The starting design was a 126-residue nanobody that sat with its CDR1 and CDR3 loops against a largely helical face of its target, a RES domain-containing protein from a Bacteroidota bacterium. All structures and shifts in binding described here were computed by a model that assessed predicted interfaces, and none was measured.

Target sequence: MYVTVKIYRLAKTTYINDLSGEGSSMYSGRWNRQGDALLYFSEHLSLCVLELLTRINYEFLATDYSFIEAEVPSSLILALKNPESISEKWRSYPPISDTKDYGSYWIENNKTLCLAVPSAVLPDENNILVNPNHPRFSELKIIKKSVLDIDSRVL

Starting nanobody: EVQLQASGGGLVQAGGSLRLSCAASGRNLSRDILAWFRQAPGKEREFVTAINWDDGSTSYTDSVKGRFTISRDNAKNTVYLEMNSLKPEDTAVYYCATRFSGLKDPLSDEETYYYWGQGTQVTVSS

Predicted structure:
């Protein structure tokens, strides 16, 4: 009997339907190198918003963004509970090669569909990385897709 | 997906030698540590030795230092364990396993290893 976990992705409305990971493959991020196809999800929609606010003004959230709520089997999630095992500087900005190498290694091994990593922005919560090239990617089930509706007073 | 095939076990007299092999398939191991673990009857599995595939550095548990040598053949994607001066205490099923080389966790921490081979039996008679 499988347990599922809800995960969330926030992106510009024009890109929200693209689940190929091609965008991330063009540029490296904290947990990937250039050439690595990857989808960034978070445990909570609010964490998606918090993550994005490190890069954009809150005013653009109200007009340009949509989210996906999806479910994945919990058995397909590998958790990195202690990112300090990779480096004590795992939260640095700009991201360091150590975390990029770990994510790239996980992608290459392709053992699990998802990798749960602590958020560098809010480490008590996880981002959920999804490998779109995993043979069981079809088990990621989209539950809801909507334009983001958030009160502008938040910021 | 990585698959690990351990081989080369057998029966040997105390003081003798054996060579174990662990052949990897599925991808090269340039970012991996390959380790050997062993499990004696009725005992917990324990760390024996490891090699960092990238730089060739090695680590050994104290009980095998000077008797065992780990090495790699990059062209064959294979790791070898030369076991000399074997003792009855070395009797065990030997397993090879791999993990990301960038982890700082102790090499003995089995939970940090992604892939495990099937074991190969080594029996040292007195």
């Amino acid at each position: 009997m499988y347990v599922t976990v809800k995960i969330y992705r926030l992106a510009k409305t024009t890109y929200i339907n693209d689940l190929s990971g091609e965008g991330s493959s063009m540029y490296s991020g904290r947990w990937n190198r250039q050439g690595d196809a990857l989808l960034y999800f978070s445990e909570h929609l609010s964490l998606c918003v918090l993550e994005l606010l490190t890069r954009i003004n809150y005013e653009f959230l109200a007009t340009d963004y949509s989210f996906i709520e999806a479910e994945v089997p919990s058995s397909l999630i590998l958790a990195l509970k202690n990112p300090e095992s990779i480096s004590e500087k795992w939260r640095s900005y700009p991201p360091i090669s150590d975390t990029k190498d770990y994510g790239s290694y996980w992608i290459e091994n392709n053992k699990t569909l998802c990798l749960a990593v602590p958020s560098a922005v809010l480490p008590d919560e996880n981002n959920i990385l999804v490998n779109p090239n995993h043979p069981r990617f079809s088990e990621l089930k989209i539950i809801k897709k909507s334009v983001l509706d958030i009160d502008s007073r938040v910021l | 997906e990585v698959q690990l095939q351990a081989s080369g076990g057998g029966l040997v007299q105390a003081g003798g030698s054996l060579r174990l092999s662990c052949a990897a398939s599925g991808r090269n191991l340039s970012r991996d540590i390959l380790a050997w673990f062993r499990q004696a009857p009725g005992k917990e599995r324990e760390f024996v030795t490891a090699i960092n595939w990238d730089d060739g550095s090695t680590s050994y548990t104290d009980s095998v230092k000077g008797r065992f040598t780990i090495s790699r053949d990059n062209a064959k994607n294979t790791v070898y364990l030369e076991m000399n001066s074997l003792k009855p205490e070395d009797t065990a099923v030997y397993y090879c396993a791999t993990r990301f080389s960038g982890l700082k966790d102790p090499l003995s921490d089995e939970e940090t290893y992604y892939y495990w081979g099937q074991g190969t039996q080594v029996t040292v008679s007195s």

Residues are numbered sequentially along each chain, not by an antibody scheme. Target Tyr105 lay at the centre of the site, hydrogen-bonded by binder Arg27 and Asp32 and flanked by binder Phe100 and Tyr114. Binder Arg31 formed a salt bridge with target Glu108, while binder Arg27 and Tyr115 both hydrogen-bonded to target Asn109. Binder Leu103 rested on target Tyr102, and binder Lys104 and Asp105 held target Ser85 through hydrogen bonds. This design was the first incumbent, the running best on which each trial was built and against which it was judged.

Trial 1 made the change p.Arg31Thr in CDR1, and predicted affinity fell sharply. The arginine had lain against target Ser104 and Tyr105, hydrogen-bonding to the serine and pairing with target Glu108. The variant could not be placed on the target with confidence. Threonine is short and neutral, so it probably supplied neither the reach nor the charge for that acidic partner.

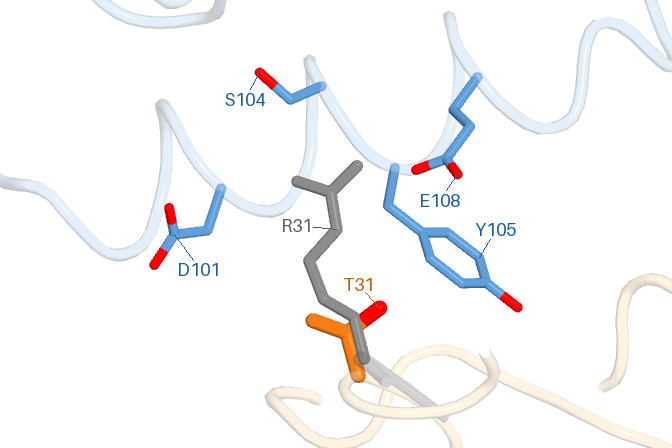
The change p.Arg31Thr is shown with the old side chain in gray, the new one in orange, and target Asp101, Ser104, Tyr105 and Glu108 in blue. Each close-up shows one of several predicted models, with close polar atoms joined by dashes; some don't hold up in repeat predictions, and the text doesn't count them.

Trial 2 combined p.Leu103Ser and p.Tyr115Asn in CDR3, and predicted affinity rose. Binder Ser103 gave up the leucine's packing on target Tyr102 and only grazed target Ser85 and Ile86. Binder Asn115 still hydrogen-bonded to target Asn109, without the tyrosine's packing on that residue and target Lys111.

Elsewhere, binder Arg31 gained a salt bridge to target Asp101. Binder Phe100 reached target Ile86 but lost its backbone hydrogen bond to target Tyr105, and binder Tyr114 traded packing on target Asn109 for a hydrogen bond to target Tyr102. The smaller side chains may have let the loops settle differently, though neither change could be credited alone. Both were carried into the new incumbent.

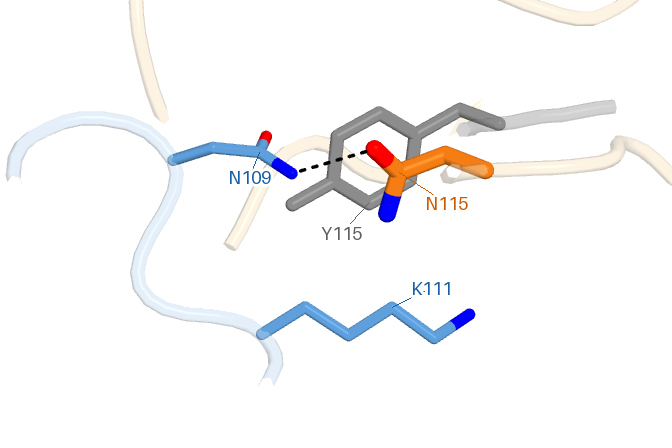
The change p.Tyr115Asn is shown beside target Asn109 and Lys111.

In trial 3, p.Arg31Asp with p.Phe100Trp brought a steep fall in predicted affinity. No reliable pose emerged. An aspartate would be expected to repel target Asp101, the arginine's partner, while tryptophan might crowd the phenylalanine's place among target Ile86, Asp101, Tyr102 and Tyr105. Either change could have been responsible.

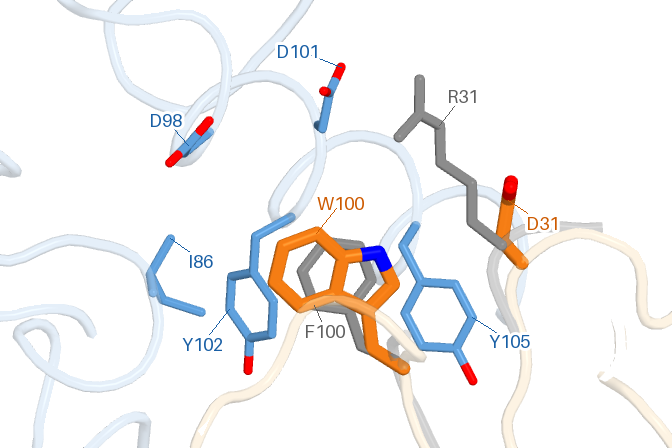
The changes p.Phe100Trp and p.Arg31Asp appear with target Ile86, Asp98, Asp101, Tyr102 and Tyr105.

Trial 4 introduced p.Arg27Tyr in CDR1, and predicted affinity dropped far below the incumbent's. The tyrosine kept the arginine's packing against target Glu108 and Asn109 but lost its hydrogen bonds to target Tyr105 and Asn109. Renewed contact between binder Tyr114 and target Asn109 did not compensate. This suggested that the position needed arginine's hydrogen-bonding tip as well as its bulk.

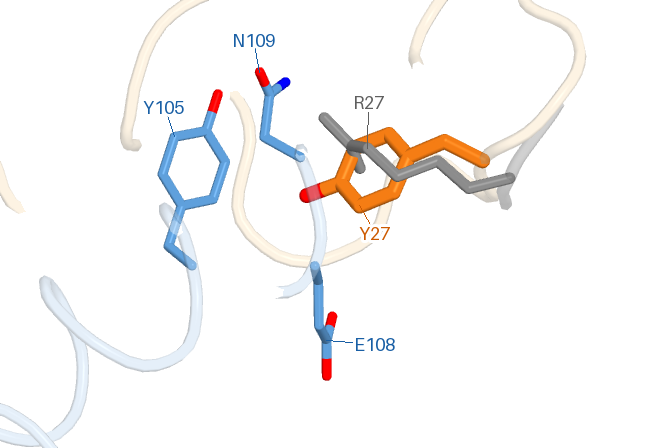
Target Tyr105, Glu108 and Asn109 are drawn around p.Arg27Tyr.

Trial 5 paired p.Phe100Trp with p.Asp105Thr in CDR3, at a large cost in predicted affinity. The tryptophan touched the same target residues as the phenylalanine, but the threonine only brushed target Ser85, to which the aspartate had hydrogen-bonded. Binder Arg31 also exchanged its salt bridge with target Asp101 for a hydrogen bond to the backbone of target Ser104. The lost polar contacts offered a plausible explanation, although the larger ring may have contributed.

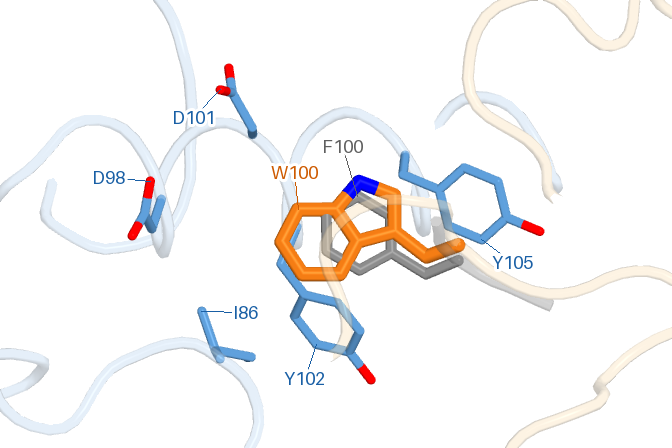
The change p.Phe100Trp is shown among target Ile86, Asp98, Asp101, Tyr102 and Tyr105.

With p.Thr98Ala and p.Phe100Ile in trial 6, predicted affinity fell heavily. Binder Thr98 had made only glancing contact with target Tyr105, whereas binder Phe100 had been central to the packing. The variant had no dependable pose. A branched isoleucine may have fitted the target's tyrosines less well than a flat ring, but an effect of the alanine on CDR3 could not be excluded.

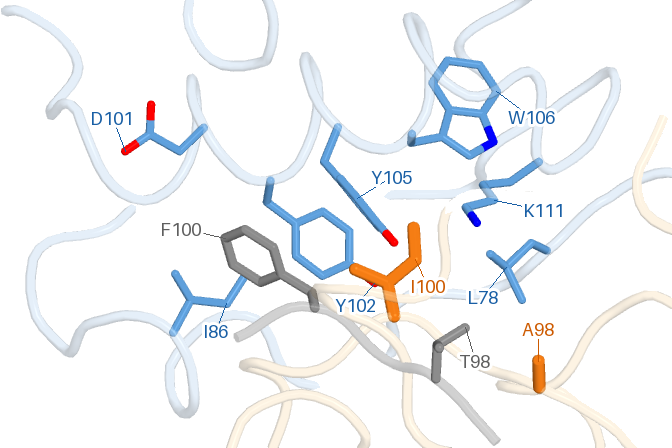
The changes p.Phe100Ile and p.Thr98Ala appear with target residues including Ile86, Asp101, Tyr102 and Tyr105.

Trial 7 tested p.Lys104Glu in CDR3, and predicted affinity plunged. The lysine had rested against target Ser85 and shared a backbone-to-backbone hydrogen bond with it, while the variant's placement was uncertain. Glutamate can make the same backbone bond, so that contact did not explain the result. One possibility was that a negative charge sat poorly near target Glu84 and Glu88.

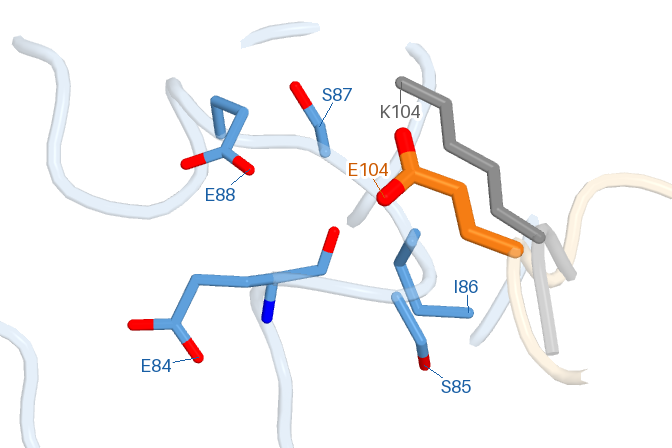
The p.Lys104Glu variant is laid onto the earlier design's pose beside target Glu84, Ser85, Ile86, Ser87 and Glu88.

Trial 8 joined p.Arg31Asp to p.Tyr114Phe, and the fall in predicted affinity was large. The complex could not be modelled with confidence. The aspartate again removed the positive partner of target Asp101, and the phenylalanine lacked the hydroxyl that had presumably bonded to target Tyr102. The earlier threonine result made binder position 31 a likely cause, without clearing the other change.

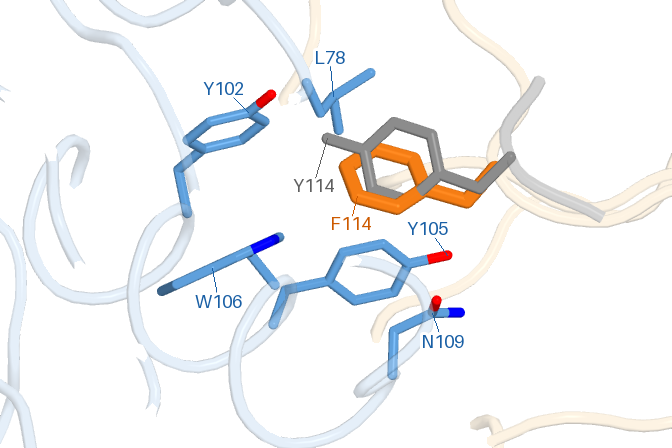
The change p.Tyr114Phe is shown with target Leu78, Tyr102, Tyr105, Trp106 and Asn109.

In trial 9, p.Tyr114Met and the reversion p.Asn115Tyr lowered predicted affinity greatly. Binder Met114 packed against target Tyr105 and Asn109 and kept the backbone bond to target Lys111, but lost the contact with target Leu78 and the hydrogen bond to target Tyr102. Binder Tyr115 resumed its original contacts, and binder Phe100 regained its backbone bond to target Tyr105. The salt bridge between binder Arg31 and target Asp101 disappeared, so the pair seemed to undo much of the rearrangement seen in trial 2.

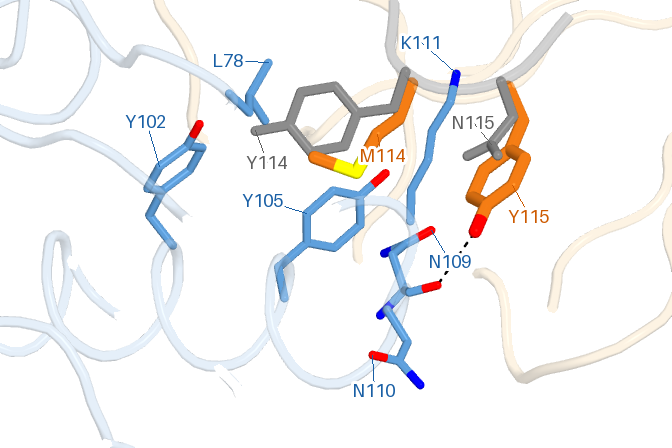
The changes p.Tyr114Met and p.Asn115Tyr appear with target Leu78, Tyr102, Tyr105, Asn109, Asn110 and Lys111.

Trial 10 made the single change p.Asn115Leu, and predicted affinity fell steeply. Leucine is close to asparagine in size, but its side chain cannot hydrogen-bond to target Asn109, and no trustworthy pose was found. Both asparagine and tyrosine had bonded to that residue, which pointed to a need for a polar group here.

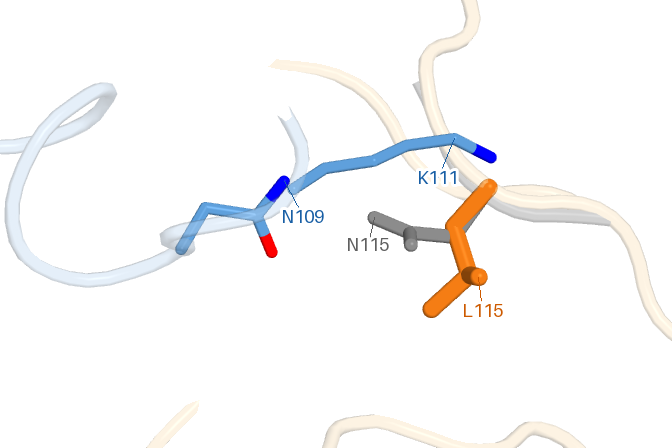
The p.Asn115Leu variant is overlaid on the earlier design's pose near target Asn109 and Lys111.

Trial 11 put p.Arg27His and p.Ser30Trp into CDR1, and predicted affinity dropped by a wide margin. The binding arrangement was left unresolved. Histidine may have been too short to reproduce the arginine's hydrogen bonds to target Tyr105 and Asn109. The tryptophan also added considerable bulk where the serine had only skimmed target Glu108, and the effects could not be separated.

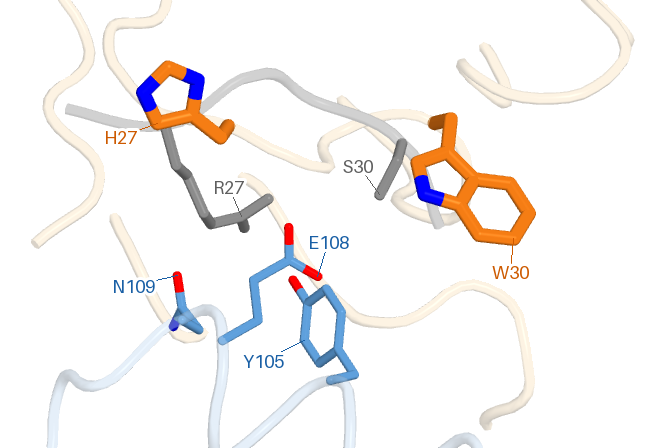
The variant with p.Arg27His and p.Ser30Trp is laid onto the earlier design's pose beside target Tyr105, Glu108 and Asn109.

For p.Arg27Ser in trial 12, predicted affinity fell sharply. The variant found no convincing position on the target. Serine can hydrogen-bond, but probably could not span the distance to target Tyr105 and Asn109. Together with the tyrosine result, this implied that both the length and the polar end of binder Arg27 mattered.

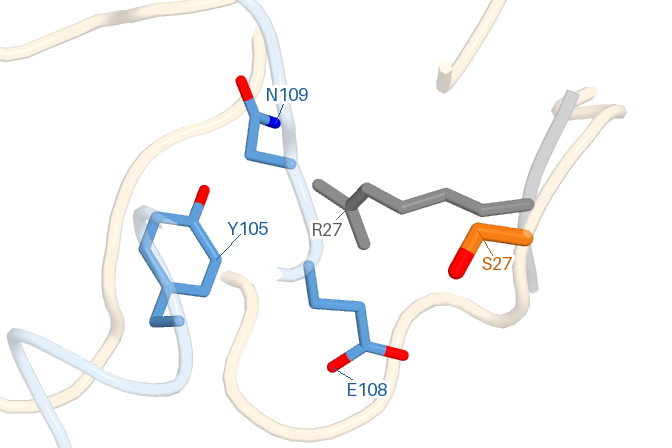
The change p.Arg27Ser is shown with target Tyr105, Glu108 and Asn109.

Trial 13 applied p.Arg99Tyr in CDR3 and produced a large fall in predicted affinity. The arginine had scarcely touched target Tyr105, yet the variant could not be reliably placed. Direct contacts did not account for this, and the arginine may instead have supported the loop's shape or the binder's charge balance.

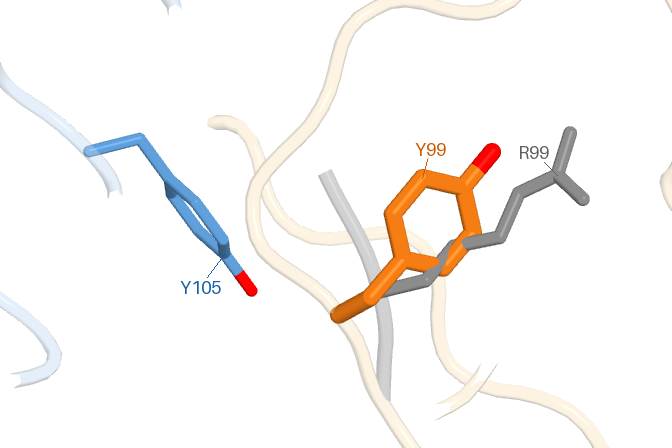
The p.Arg99Tyr variant is superimposed on the earlier design's pose next to target Tyr105.

Trial 14 combined p.Arg31Lys with p.Tyr114Met, and predicted affinity held about level. Binder Lys31 preserved the salt bridge to target Asp101, although it lay near the like charge of target Arg33. Binder Met114 lost the hydrogen bond to target Tyr102 but nestled among target Leu78, Tyr102, Tyr105, Trp106 and Asn109, keeping its backbone bond to target Lys111. Binder Arg27 added packing on target Tyr105, and binder Glu111 gained a salt bridge to target Lys81. Conserved charge and flexible nonpolar packing apparently sufficed in this combination, so methionine alone was unlikely to explain trial 9. Neither change was carried forward.

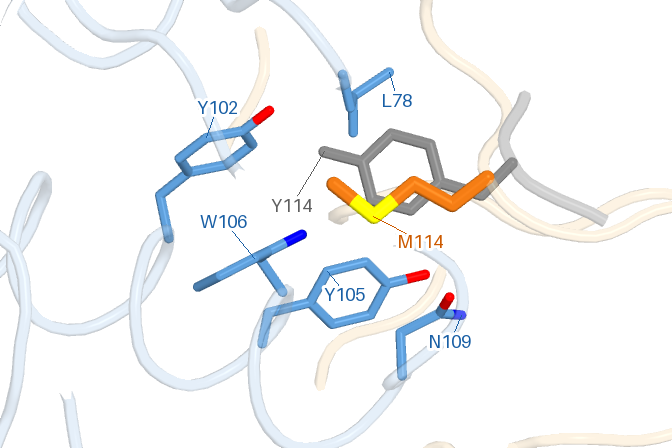
Target Leu78, Tyr102, Tyr105, Trp106 and Asn109 are drawn around p.Tyr114Met.

Trial 15 introduced p.Ser103Phe in CDR3, and predicted affinity rose. Where the serine had only grazed target Ser85 and Ile86, the phenylalanine packed against target Leu80, Ile86 and Tyr102. Binder Tyr114 regained contact with target Asn109, while binder Lys104 lost its packing on target Ser85 but kept the backbone bond. The gain belonged to this single change, most likely because the ring covered a hydrophobic patch that serine had left open. The variant became the incumbent.

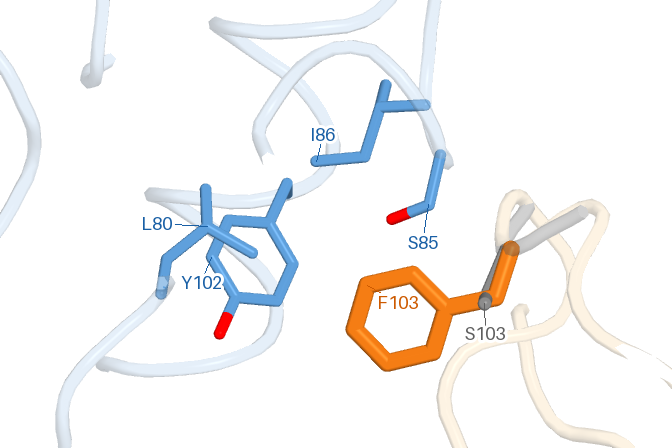
The change p.Ser103Phe is shown with target Leu80, Ser85, Ile86 and Tyr102.

In trial 16, p.Arg99Met with p.Lys104Val sent predicted affinity far down. The arginine had been marginal to target Tyr105, and the lysine had bonded through its backbone to target Ser85. No credible pose remained. As in trials 7 and 13, CDR3 had lost positive charge, though altered loop shape was an equally possible cause.

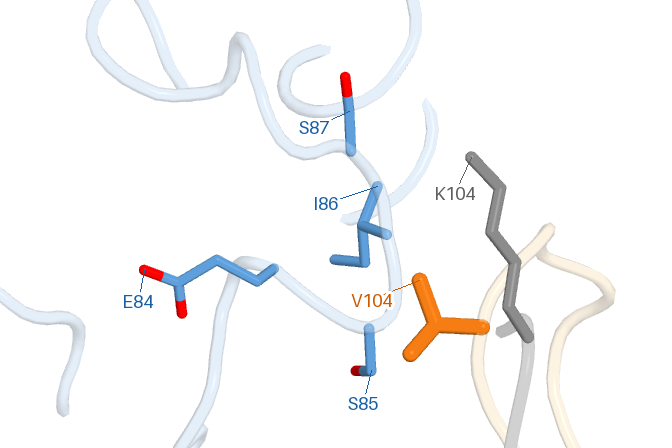
The change p.Lys104Val is laid onto the earlier design's pose beside target Glu84, Ser85, Ile86 and Ser87.

Trial 17 paired p.Arg27Asn with p.Arg31Met, and predicted affinity fell a long way. In the incumbent, binder Arg27 hydrogen-bonded to target Tyr105 and Asn109, while binder Arg31 lay against target Asp101 and near target Arg33. The variant's pose was uncertain. Any relief of repulsion from target Arg33 was apparently outweighed by the loss of reach and charge in CDR1.

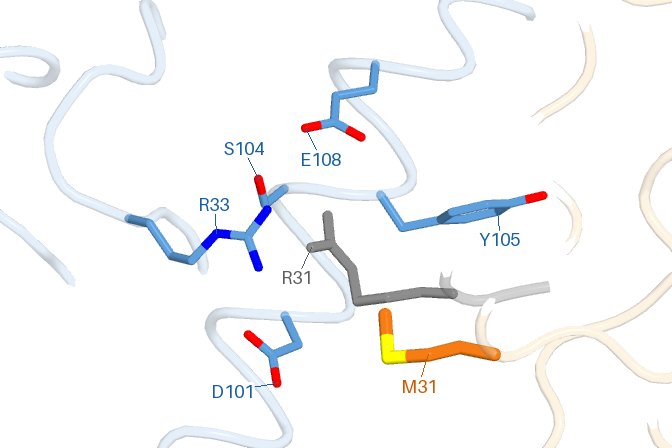
The change p.Arg31Met appears with target Arg33, Asp101, Ser104, Tyr105 and Glu108.

Trial 18 made p.Phe100Leu and p.Asp105Tyr, and predicted affinity dropped steeply. The changes removed the ring that lay on target Asp101, Tyr102 and Tyr105 and replaced the small hydrogen-bonding partner of target Ser85 with a bulky one. With no reliable pose, the loss could not be assigned to either.

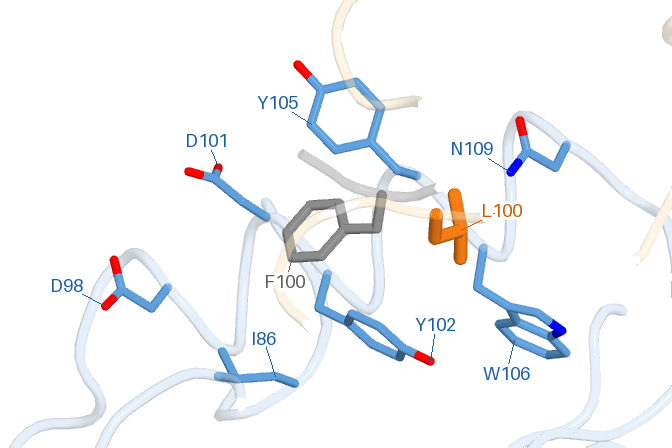
The change p.Phe100Leu is shown with target residues including Ile86, Asp101, Tyr102 and Tyr105.

The best design overall was the incumbent from trial 15, whose predicted affinity was far above that of the start. Its net changes were p.Leu103Phe, reached by way of serine, and p.Tyr115Asn. Its interface was modelled with moderate confidence and also involved framework Glu1 of the binder, which made a backbone-to-backbone hydrogen bond with target Asn109 and rested on target Lys111.

Final nanobody: EVQLQASGGGLVQAGGSLRLSCAASGRNLSRDILAWFRQAPGKEREFVTAINWDDGSTSYTDSVKGRFTISRDNAKNTVYLEMNSLKPEDTAVYYCATRFSGFKDPLSDEETYYNWGQGTQVTVSS

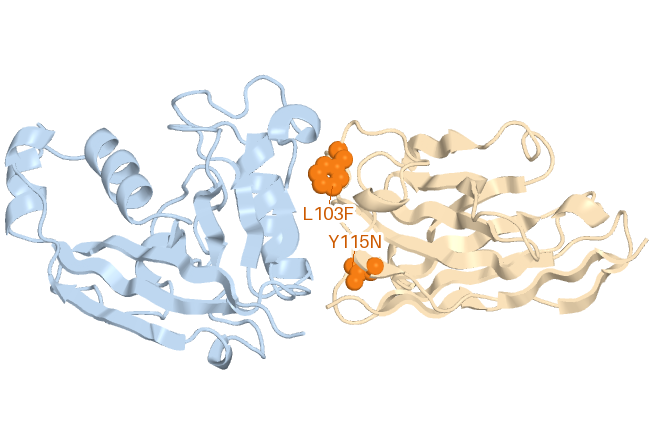
The whole final complex is shown with the target in pale blue, the binder in pale orange and the side chains that differ from the start as orange spheres.

The predictions favored a binder that surrounded target Tyr102 and Tyr105 with nonpolar side chains and secured the edges with polar ones. The clearest gain came from phenylalanine at binder position 103, extending the packing to target Leu80 and Ile86. Phenylalanine was also the safest choice at binder position 100, although its replacements were never tested alone. Binder position 114 suited tyrosine and, in one combination, methionine. Among the binder's polar positions, the predictions favored arginine at 27 for target Tyr105 and Asn109, a positive side chain at 31 near target Asp101, and a hydrogen-bonding residue such as asparagine at 115 for target Asn109. The best design also kept binder Asp32, which was never varied, on target Tyr105, and binder Lys104 and Asp105 on target Ser85.

The predictions argued against replacing binder Arg27, placing a neutral or acidic residue at binder position 31, or making binder position 115 purely hydrophobic. They also favored leaving binder Arg99 and Lys104 in place, however little their side chains appeared to touch the target.